# Reshaping a nanobody against a MoaD/ThiS family protein

The target is a MoaD/ThiS family protein from Myxococcales: MRFQFSGALLRFVDFAKQIDVGGPTLGACVEQLVAEHPRLGAALLDQNGRVSDTHQLFLNGEQLDPAPRDGNDPRLSLMVGPDDTVYILTAITGG

The starting binder is a nanobody (VHH) of 122 residues: QVQLQESGGGLVQAGDSLRLSCTTSGSTIFIKLKGWFRQAPGEEREFGASISDDGRTNYADSVKGRFTISRDNAKNTVYLQMNSLKAEDTAVYYCAAAYKASTRRVEDYAYWGQGTQVTVSS

Predicted structure:
């Protein structure tokens, strides 16, 4: 699969347009992504092992439902393939 | 963010033993590796020891045979048992965590504790 990032995250991936990773699930692909980009991992993941709610995830252009406040992030169990694209958009929260 | 907190540092005499602890708060779902680095004044951080989530250990040559890294899964705590301490072991000791399963490189570790001072007098 391919990861694409909003401008707020680009500095953690050396401004790459996309990062290609393999794996059967989104969680396995995130694991590889953060292993190679640890500063991205610290910015992407919260203290509960979820993708932080400051980011929105789009699978092939379709927004995924946010993770619940408690428990694991169910999006990480989604099956993915080599033609899938996940876009990570950093939400700007107003004051 | 995952937080790491060291404890157990202090002043000891050469030949003594000391045990450092590092407690992790937050989820460890993607953390594969925890380790200890050390930094003497005016020097760069130096790898000491690491332990993976499957229990594999790795040691720098300067501490191999004297230091033992271990973990207590129930407490989310990693320990560094330091035996036969020498004056050259004097440093600030940092706990660190990485997403990679094996690495000695400082830049691969995403999370760091504040450090605990170990001073070995002769």
């Amino acid at each position: 699969m391919r990861f694409q990032f909003s401008g707020a995250l680009l500095r953690f991936v050396d401004f790459a347009k996309q990062i290609d990773v393999g794996g059967p699930t989104l969680g396995a692909c995130v694991e590889q992504l953060v292993a190679e980009h640890p500063r991205l991992g610290a910015a992407l993941l919260d203290q509960n092992g979820r993708v932080s709610d400051t980011h929105q995830l789009f699978l092939n252009g379709e927004q995924l439902d946010p993770a619940p406040r408690d428990g694991n992030d169910p999006r990480l169990s989604l099956m993915v393939g080599p033609d899938d694209t996940v876009y990570i958009l950093t939400a700007i929260t107003g004051g | 963010q995952v937080q790491l907190q060291e404890s157990g540092g202090g002043l000891v005499q050469a030949g003594d033993s000391l045990r450092l602890s590092c407690t992790t708060s937050g989820s460890t779902i993607f953390i594969k590796l925890k380790g200890w680095f050390r930094q003497a004044p005016g020097e760069e951080r130096e790898f000491g020891a690491s332990i993976s989530d499957d229990g594999r250990t790795n040691y720098a040559d300067s501490v191999k045979g004297r230091f033992t890294i271990s973990r207590d899964n129930a407490k989310n705590t990693v320990y560094l048992q330091m035996n036969s301490l020498k004056a050259e072991d004097t440093a600030v000791y940092y706990c660190a965590a990485a997403y990679k399963a094996s690495t000695r490189r400082v830049e691969d570790y995403a999370y760091w504790g504040q450090g605990t001072q170990v001073t070995v007098s002769s």

The site combines the target's helical residues G27, V30, E31, V34, A35, E36, P38, G41, A42 and L76 with its loop residues L45, Q47, N48 and G49. Nothing here is measured: structures and outcomes alike are computed.

Every swap is in the nanobody, numbered sequentially along its chain. Each variant is built on and compared with the best design so far, called the reference. Initially this is the starting nanobody, which the modelling cannot place reliably on the target.

## F30W, K34M, Y99F and Y109W

With F30W, K34M, Y99F and Y109W, predicted affinity rises far above the reference. A defined complex appears. In CDR1, W30 lies against target V30, E31, L45, G49 and L76, and hydrogen-bonds to the G49 backbone. In CDR3, F99 covers target V34, A35, P38, G41 and L45, while W109 only grazes P38. M34 makes no lasting contact.

Tryptophan offers a broader ring and a hydrogen-bond donor, and phenylalanine has no hydroxyl to bury. Both plausibly suit this largely nonpolar surface, though neither swap is isolated. All four carry forward.

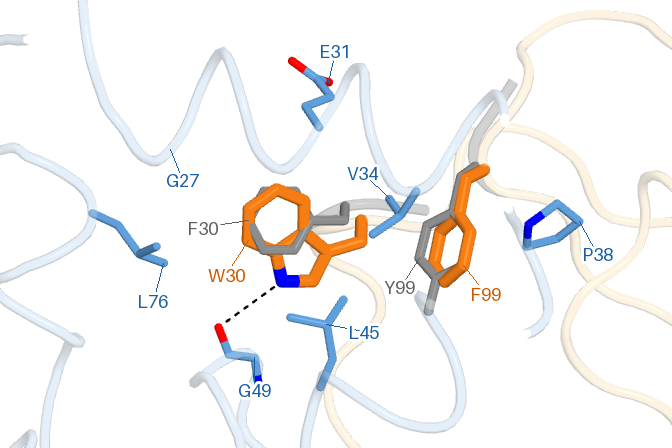
Y99F and F30W near target E31, V34, L45 and G49, with old side chains gray, new ones orange and target residues blue. Throughout, dashed lines are the polar contacts of just the one model drawn; the text goes by what most predictions agree on, which may be fewer bonds.

## S27Y and Y111F

When S27Y and Y111F are introduced, predicted binding declines. CDR1 position 27 keeps its backbone hydrogen bond with target Q47 and its contact with N48, and now reaches G49. CDR3 position 111 still meets target A42. However, the nanobody's framework residue Q1 loses its hydrogen bond to the A42 backbone, which may outweigh the added contact. The reference stands.

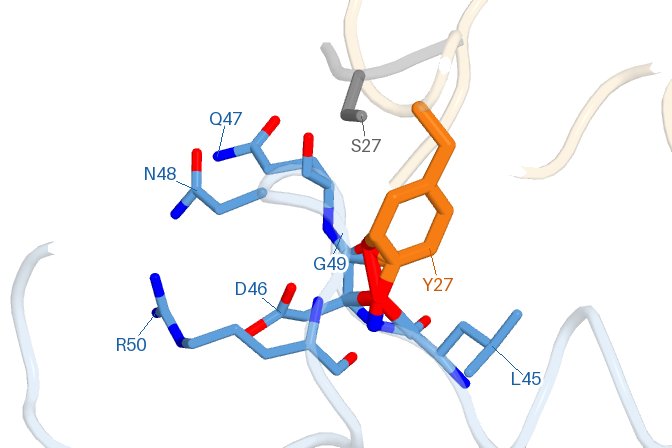
S27Y beside target Q47, N48 and G49.

## I29V, F99L, D108P and Y111K

For I29V, F99L, D108P and Y111K, the computed change in binding is a large decrease. No reliable complex remains. In the reference, I29 and D108 only brush the target, whereas F99 and Y111 rest their rings against it. Removing both rings may be the main cost, although proline could also distort CDR3.

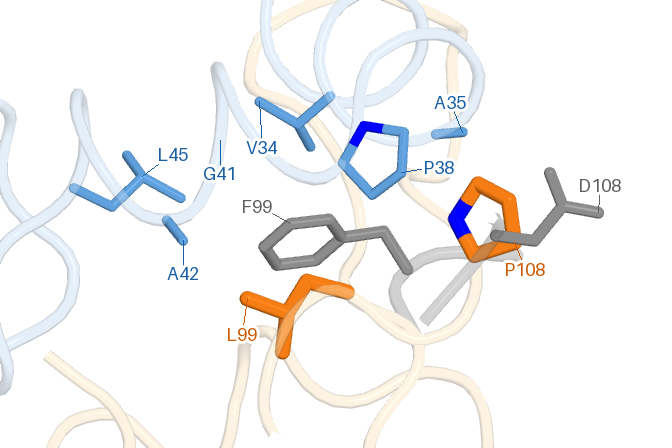
F99L and D108P overlaid on the reference pose, near target V34, P38 and L45.

## W30F and F99Y

When W30F and F99Y are modelled, the complex is strongly destabilized. These swaps restore the starting residues, and the placement becomes uncertain again. Phenylalanine cannot donate W30's hydrogen bond to target G49, and tyrosine brings a hydroxyl to a nonpolar patch. M34 and W109 are therefore insufficient: the earlier gain depends on W30, F99 or both.

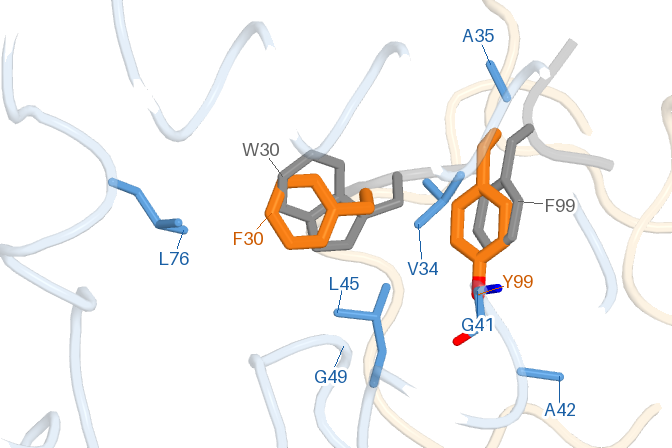
W30F and F99Y near target V34, L45, G49 and L76.

## S27Q and F99D

S27Q and F99D leave the predicted hold on the target much looser. The nanobody has no settled position. Glutamine could in principle keep the backbone bond to target Q47, so suspicion falls on aspartate, which puts a charge where F99 met target V34 and L45. Burying a charge without a partner is usually costly.

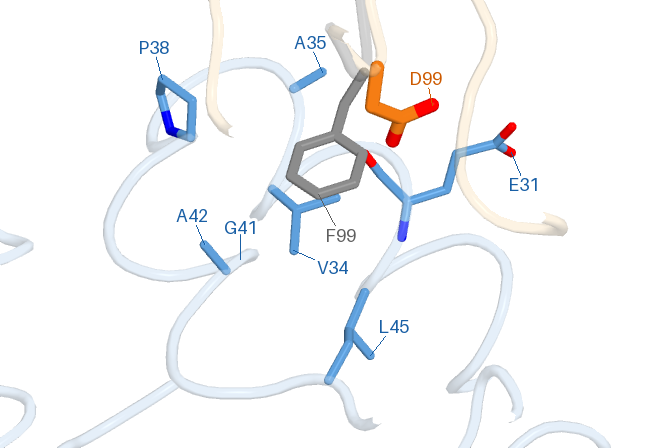
F99D overlaid on the reference pose, near target V34, A35 and L45.

## F99I and E107S

The affinity of the F99I and E107S variant probably sinks far below the reference. Its binding geometry is unresolved. E107, in CDR3, only skims target P38, making F99I the likelier cause. Isoleucine is hydrophobic, but its branched shape may not cover the patch as a flat ring does.

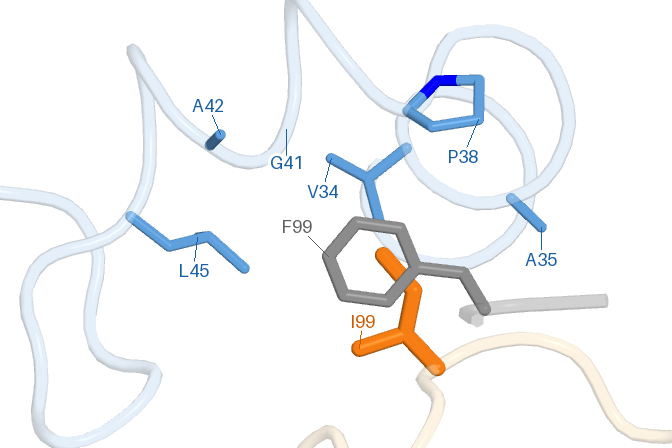
F99I near target V34, P38, G41 and L45.

## F99W and D108K

Introducing F99W and D108K makes predicted binding fall sharply. No dependable pose emerges. Tryptophan keeps position 99 aromatic but may be too large for the space beside target G41 and L45. The charge reversal at 108, near target P38, could also contribute.

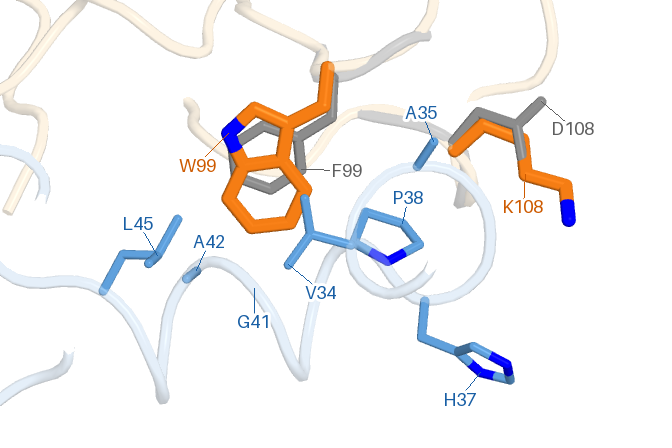
F99W and D108K overlaid on the reference pose, near target V34, P38 and G41.

## S27D and D108R

For S27D and D108R, the calculation gives a large drop in binding. The complex loses definition even with W30 and F99 present. Aspartate adds a charge beside the target's Q47 and N48, while arginine replaces a slight touch on P38 with a long, positive side chain. The contacts do not reveal which matters more.

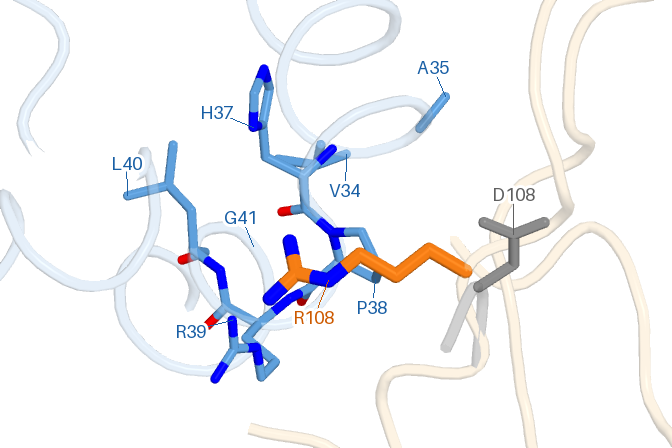
D108R overlaid on the reference pose, near target H37, P38 and R39.

## N58D and A101S

With N58D and A101S, the modelled complex is stabilized. Neither position 58 in CDR2 nor 101 in CDR3 touches the target consistently, before or after, so contacts do not explain the gain. This variant becomes the reference.

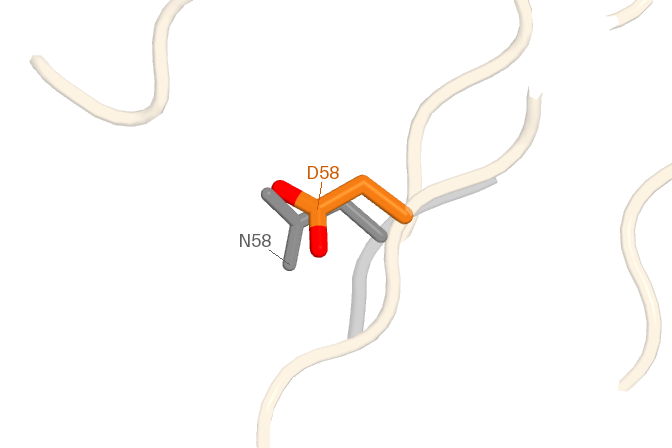
N58D, with no target residue close enough to be drawn.

## A110D and Y111W

A110D and Y111W greatly loosen the predicted grip. The nanobody no longer docks convincingly. In the reference, these CDR3 neighbours sit against target P38 and A42, respectively. Aspartate brings charge to a small nonpolar contact and tryptophan adds bulk, so either could disturb the fit.

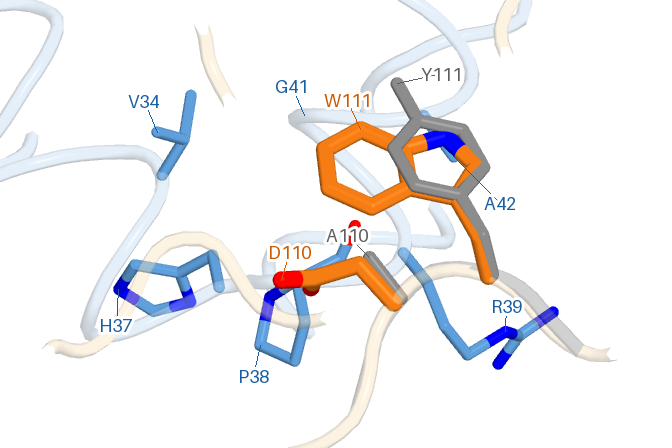
A110D and Y111W overlaid on the reference pose, near target P38, R39 and A42.

## W30H and K100V

With W30H and K100V, expected affinity falls far below the reference. No clear binding mode survives. Histidine can donate a hydrogen bond but offers much less nonpolar surface than W30. In CDR3, K100 lies against target A35 and forms a salt bridge with E36, which valine cannot reproduce. Both losses may count.

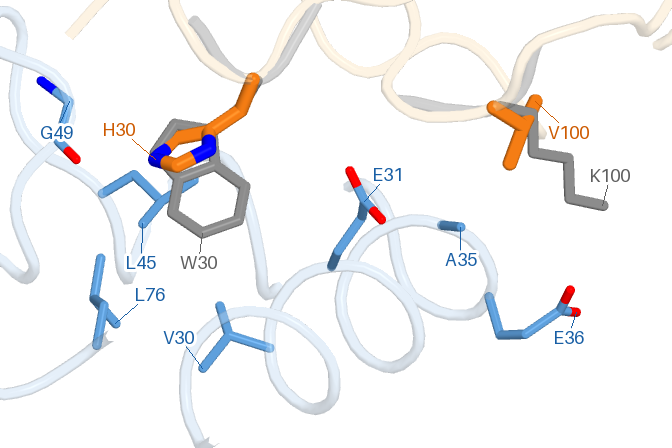
W30H and K100V overlaid on the reference pose, near target E36, L45 and G49.

## I29R and K100D

When I29R and K100D go in, predicted binding declines steeply. The pose becomes unreliable. Aspartate replaces the positive partner of target E36 with a like charge, probably turning attraction into repulsion. I29 has little contact beyond brushing target G49, but arginine there might unsettle CDR1.

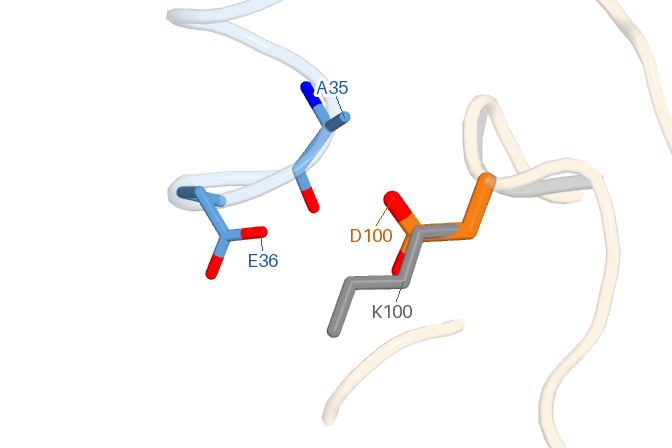
K100D overlaid on the reference pose, beside target A35 and E36.

## K100F and A110Y

The computed effect of K100F and A110Y is a large decrease in binding. The model finds no convincing arrangement. Phenylalanine gives up the salt bridge to target E36, and tyrosine may crowd P38 where alanine fitted. Adding aromatic surface does not automatically help.

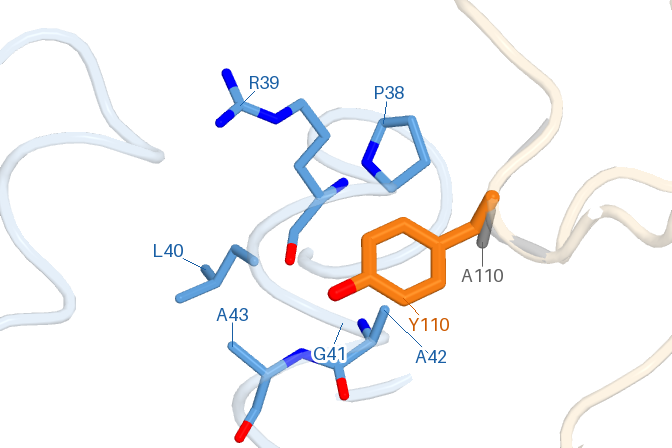
A110Y overlaid on the reference pose, near target P38, G41 and A42.

## S27N, W30Q, E107N and W109P

Modelling S27N, W30Q, E107N and W109P strongly destabilizes the complex. The nanobody's position is left uncertain. Glutamine cannot match W30's broad contact with target V30, L45 and L76, which is a plausible cause. E107 and W109 contribute little direct contact, though proline may reshape their loop, and asparagine's effect at 27 cannot be separated.

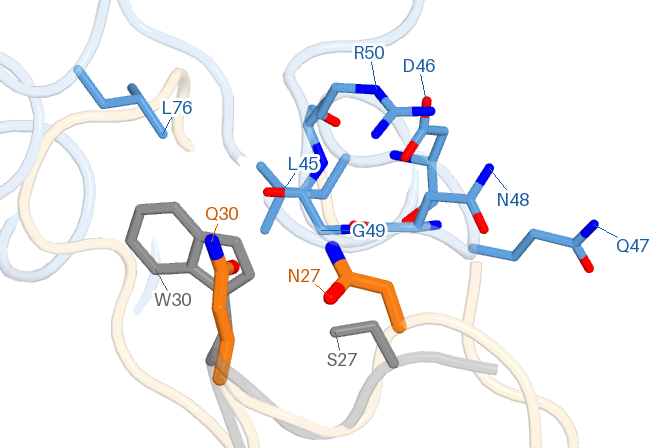
W30Q and S27N overlaid on the reference pose, near target L45, Q47, G49 and L76.

## F99Y, E107D, D108L and Y111F

F99Y, E107D, D108L and Y111F leave the modelled hold far weaker. Again there is no trustworthy pose. An earlier variant containing Y111F stayed in place, and positions 107 and 108 only graze target P38. That points tentatively to the hydroxyl at 99, which may fit poorly against the nonpolar patch even with W30 present.

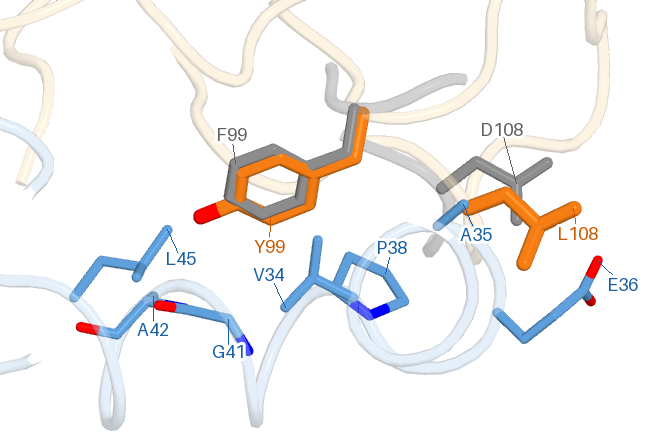
F99Y and D108L near target V34, E36, P38 and L45.

## D108M and W109F

The affinity of the D108M and W109F variant probably rises above the reference. Where D108 only skimmed target P38, M108 settles against both E36 and P38. F109 touches P38 as lightly as tryptophan did, and the nanobody's F99 loses contact with target A35.

Methionine supplies flexible nonpolar surface and removes a negative charge near target E36. That could explain the gain, although W109F may share the credit. Both swaps carry forward.

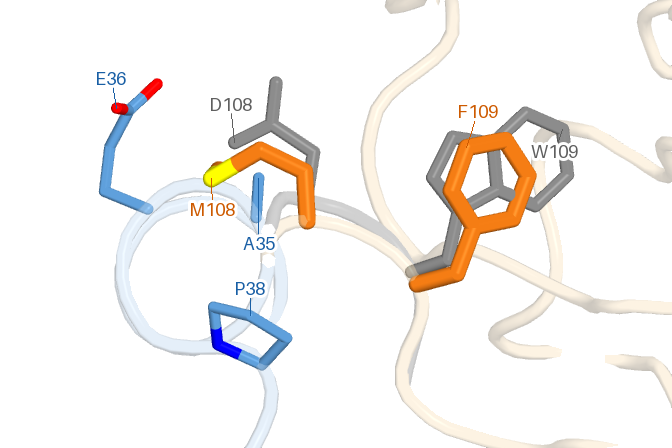
D108M and W109F near target A35, E36 and P38.

## S27L and Y111N

Once S27L and Y111N are introduced, predicted binding drops sharply. The complex is no longer well defined. Asparagine removes the ring resting on target A42, while leucine puts a hydrophobic group beside the polar Q47 and N48. Either could be responsible, and the reference is retained.

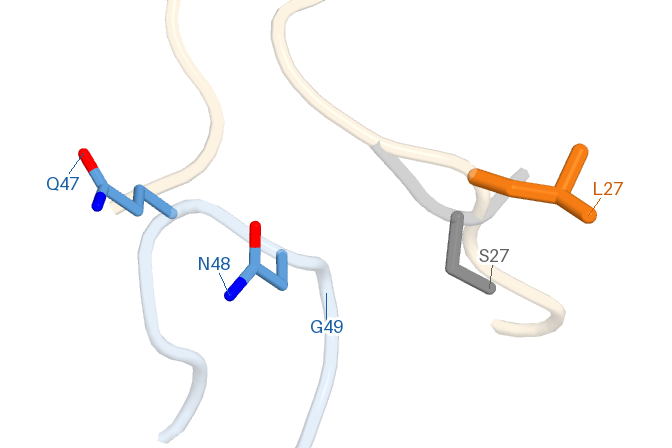
S27L beside target Q47, N48 and G49.

## What this target wants from a binder

The best design carries F30W, K34M, N58D, Y99F, A101S, D108M and Y109F relative to the start. It is predicted to bind far better, with a confidently modelled interface.

Its sequence is: QVQLQESGGGLVQAGDSLRLSCTTSGSTIWIKLMGWFRQAPGEEREFGASISDDGRTDYADSVKGRFTISRDNAKNTVYLQMNSLKAEDTAVYYCAAAFKSSTRRVEMFAYWGQGTQVTVSS

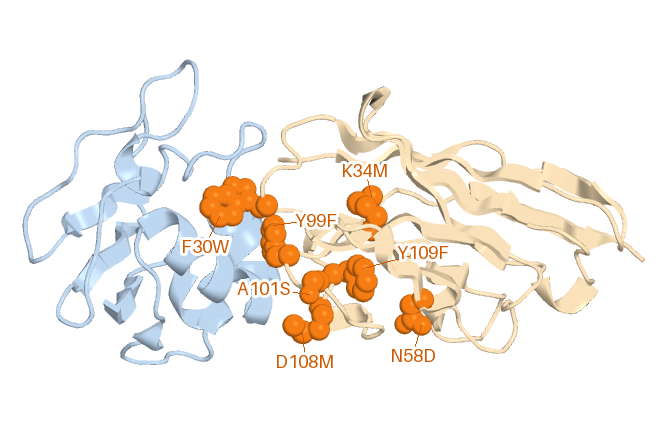
The final complex, with the target pale blue, the binder pale orange and side chains that differ from the start as orange spheres.

The predictions favor two aromatic anchors on the nanobody. Position 30 suits tryptophan, which covers the surface around target L45 and L76 and hydrogen-bonds to G49. Position 99 suits phenylalanine, against target V34, P38, G41 and L45. Every variant replacing either fares much worse, though always alongside other swaps.

Around these anchors, the models favor positive charges facing the target's acidic residues: nanobody K32 pairs with target E31, and K100 with E36. Flexible, nonpolar M108 and small A110 suit the surface at target P38, while Y111 rests on A42. The nanobody's S27 and Q1 hydrogen-bond to the target backbone at Q47 and A42, respectively.

The predictions argue against shrinking the ring at 30, putting polar, aliphatic or larger residues at 99, and removing the positive charge at 100. They also discourage charge or bulk at 110 and the loss of the ring at 111.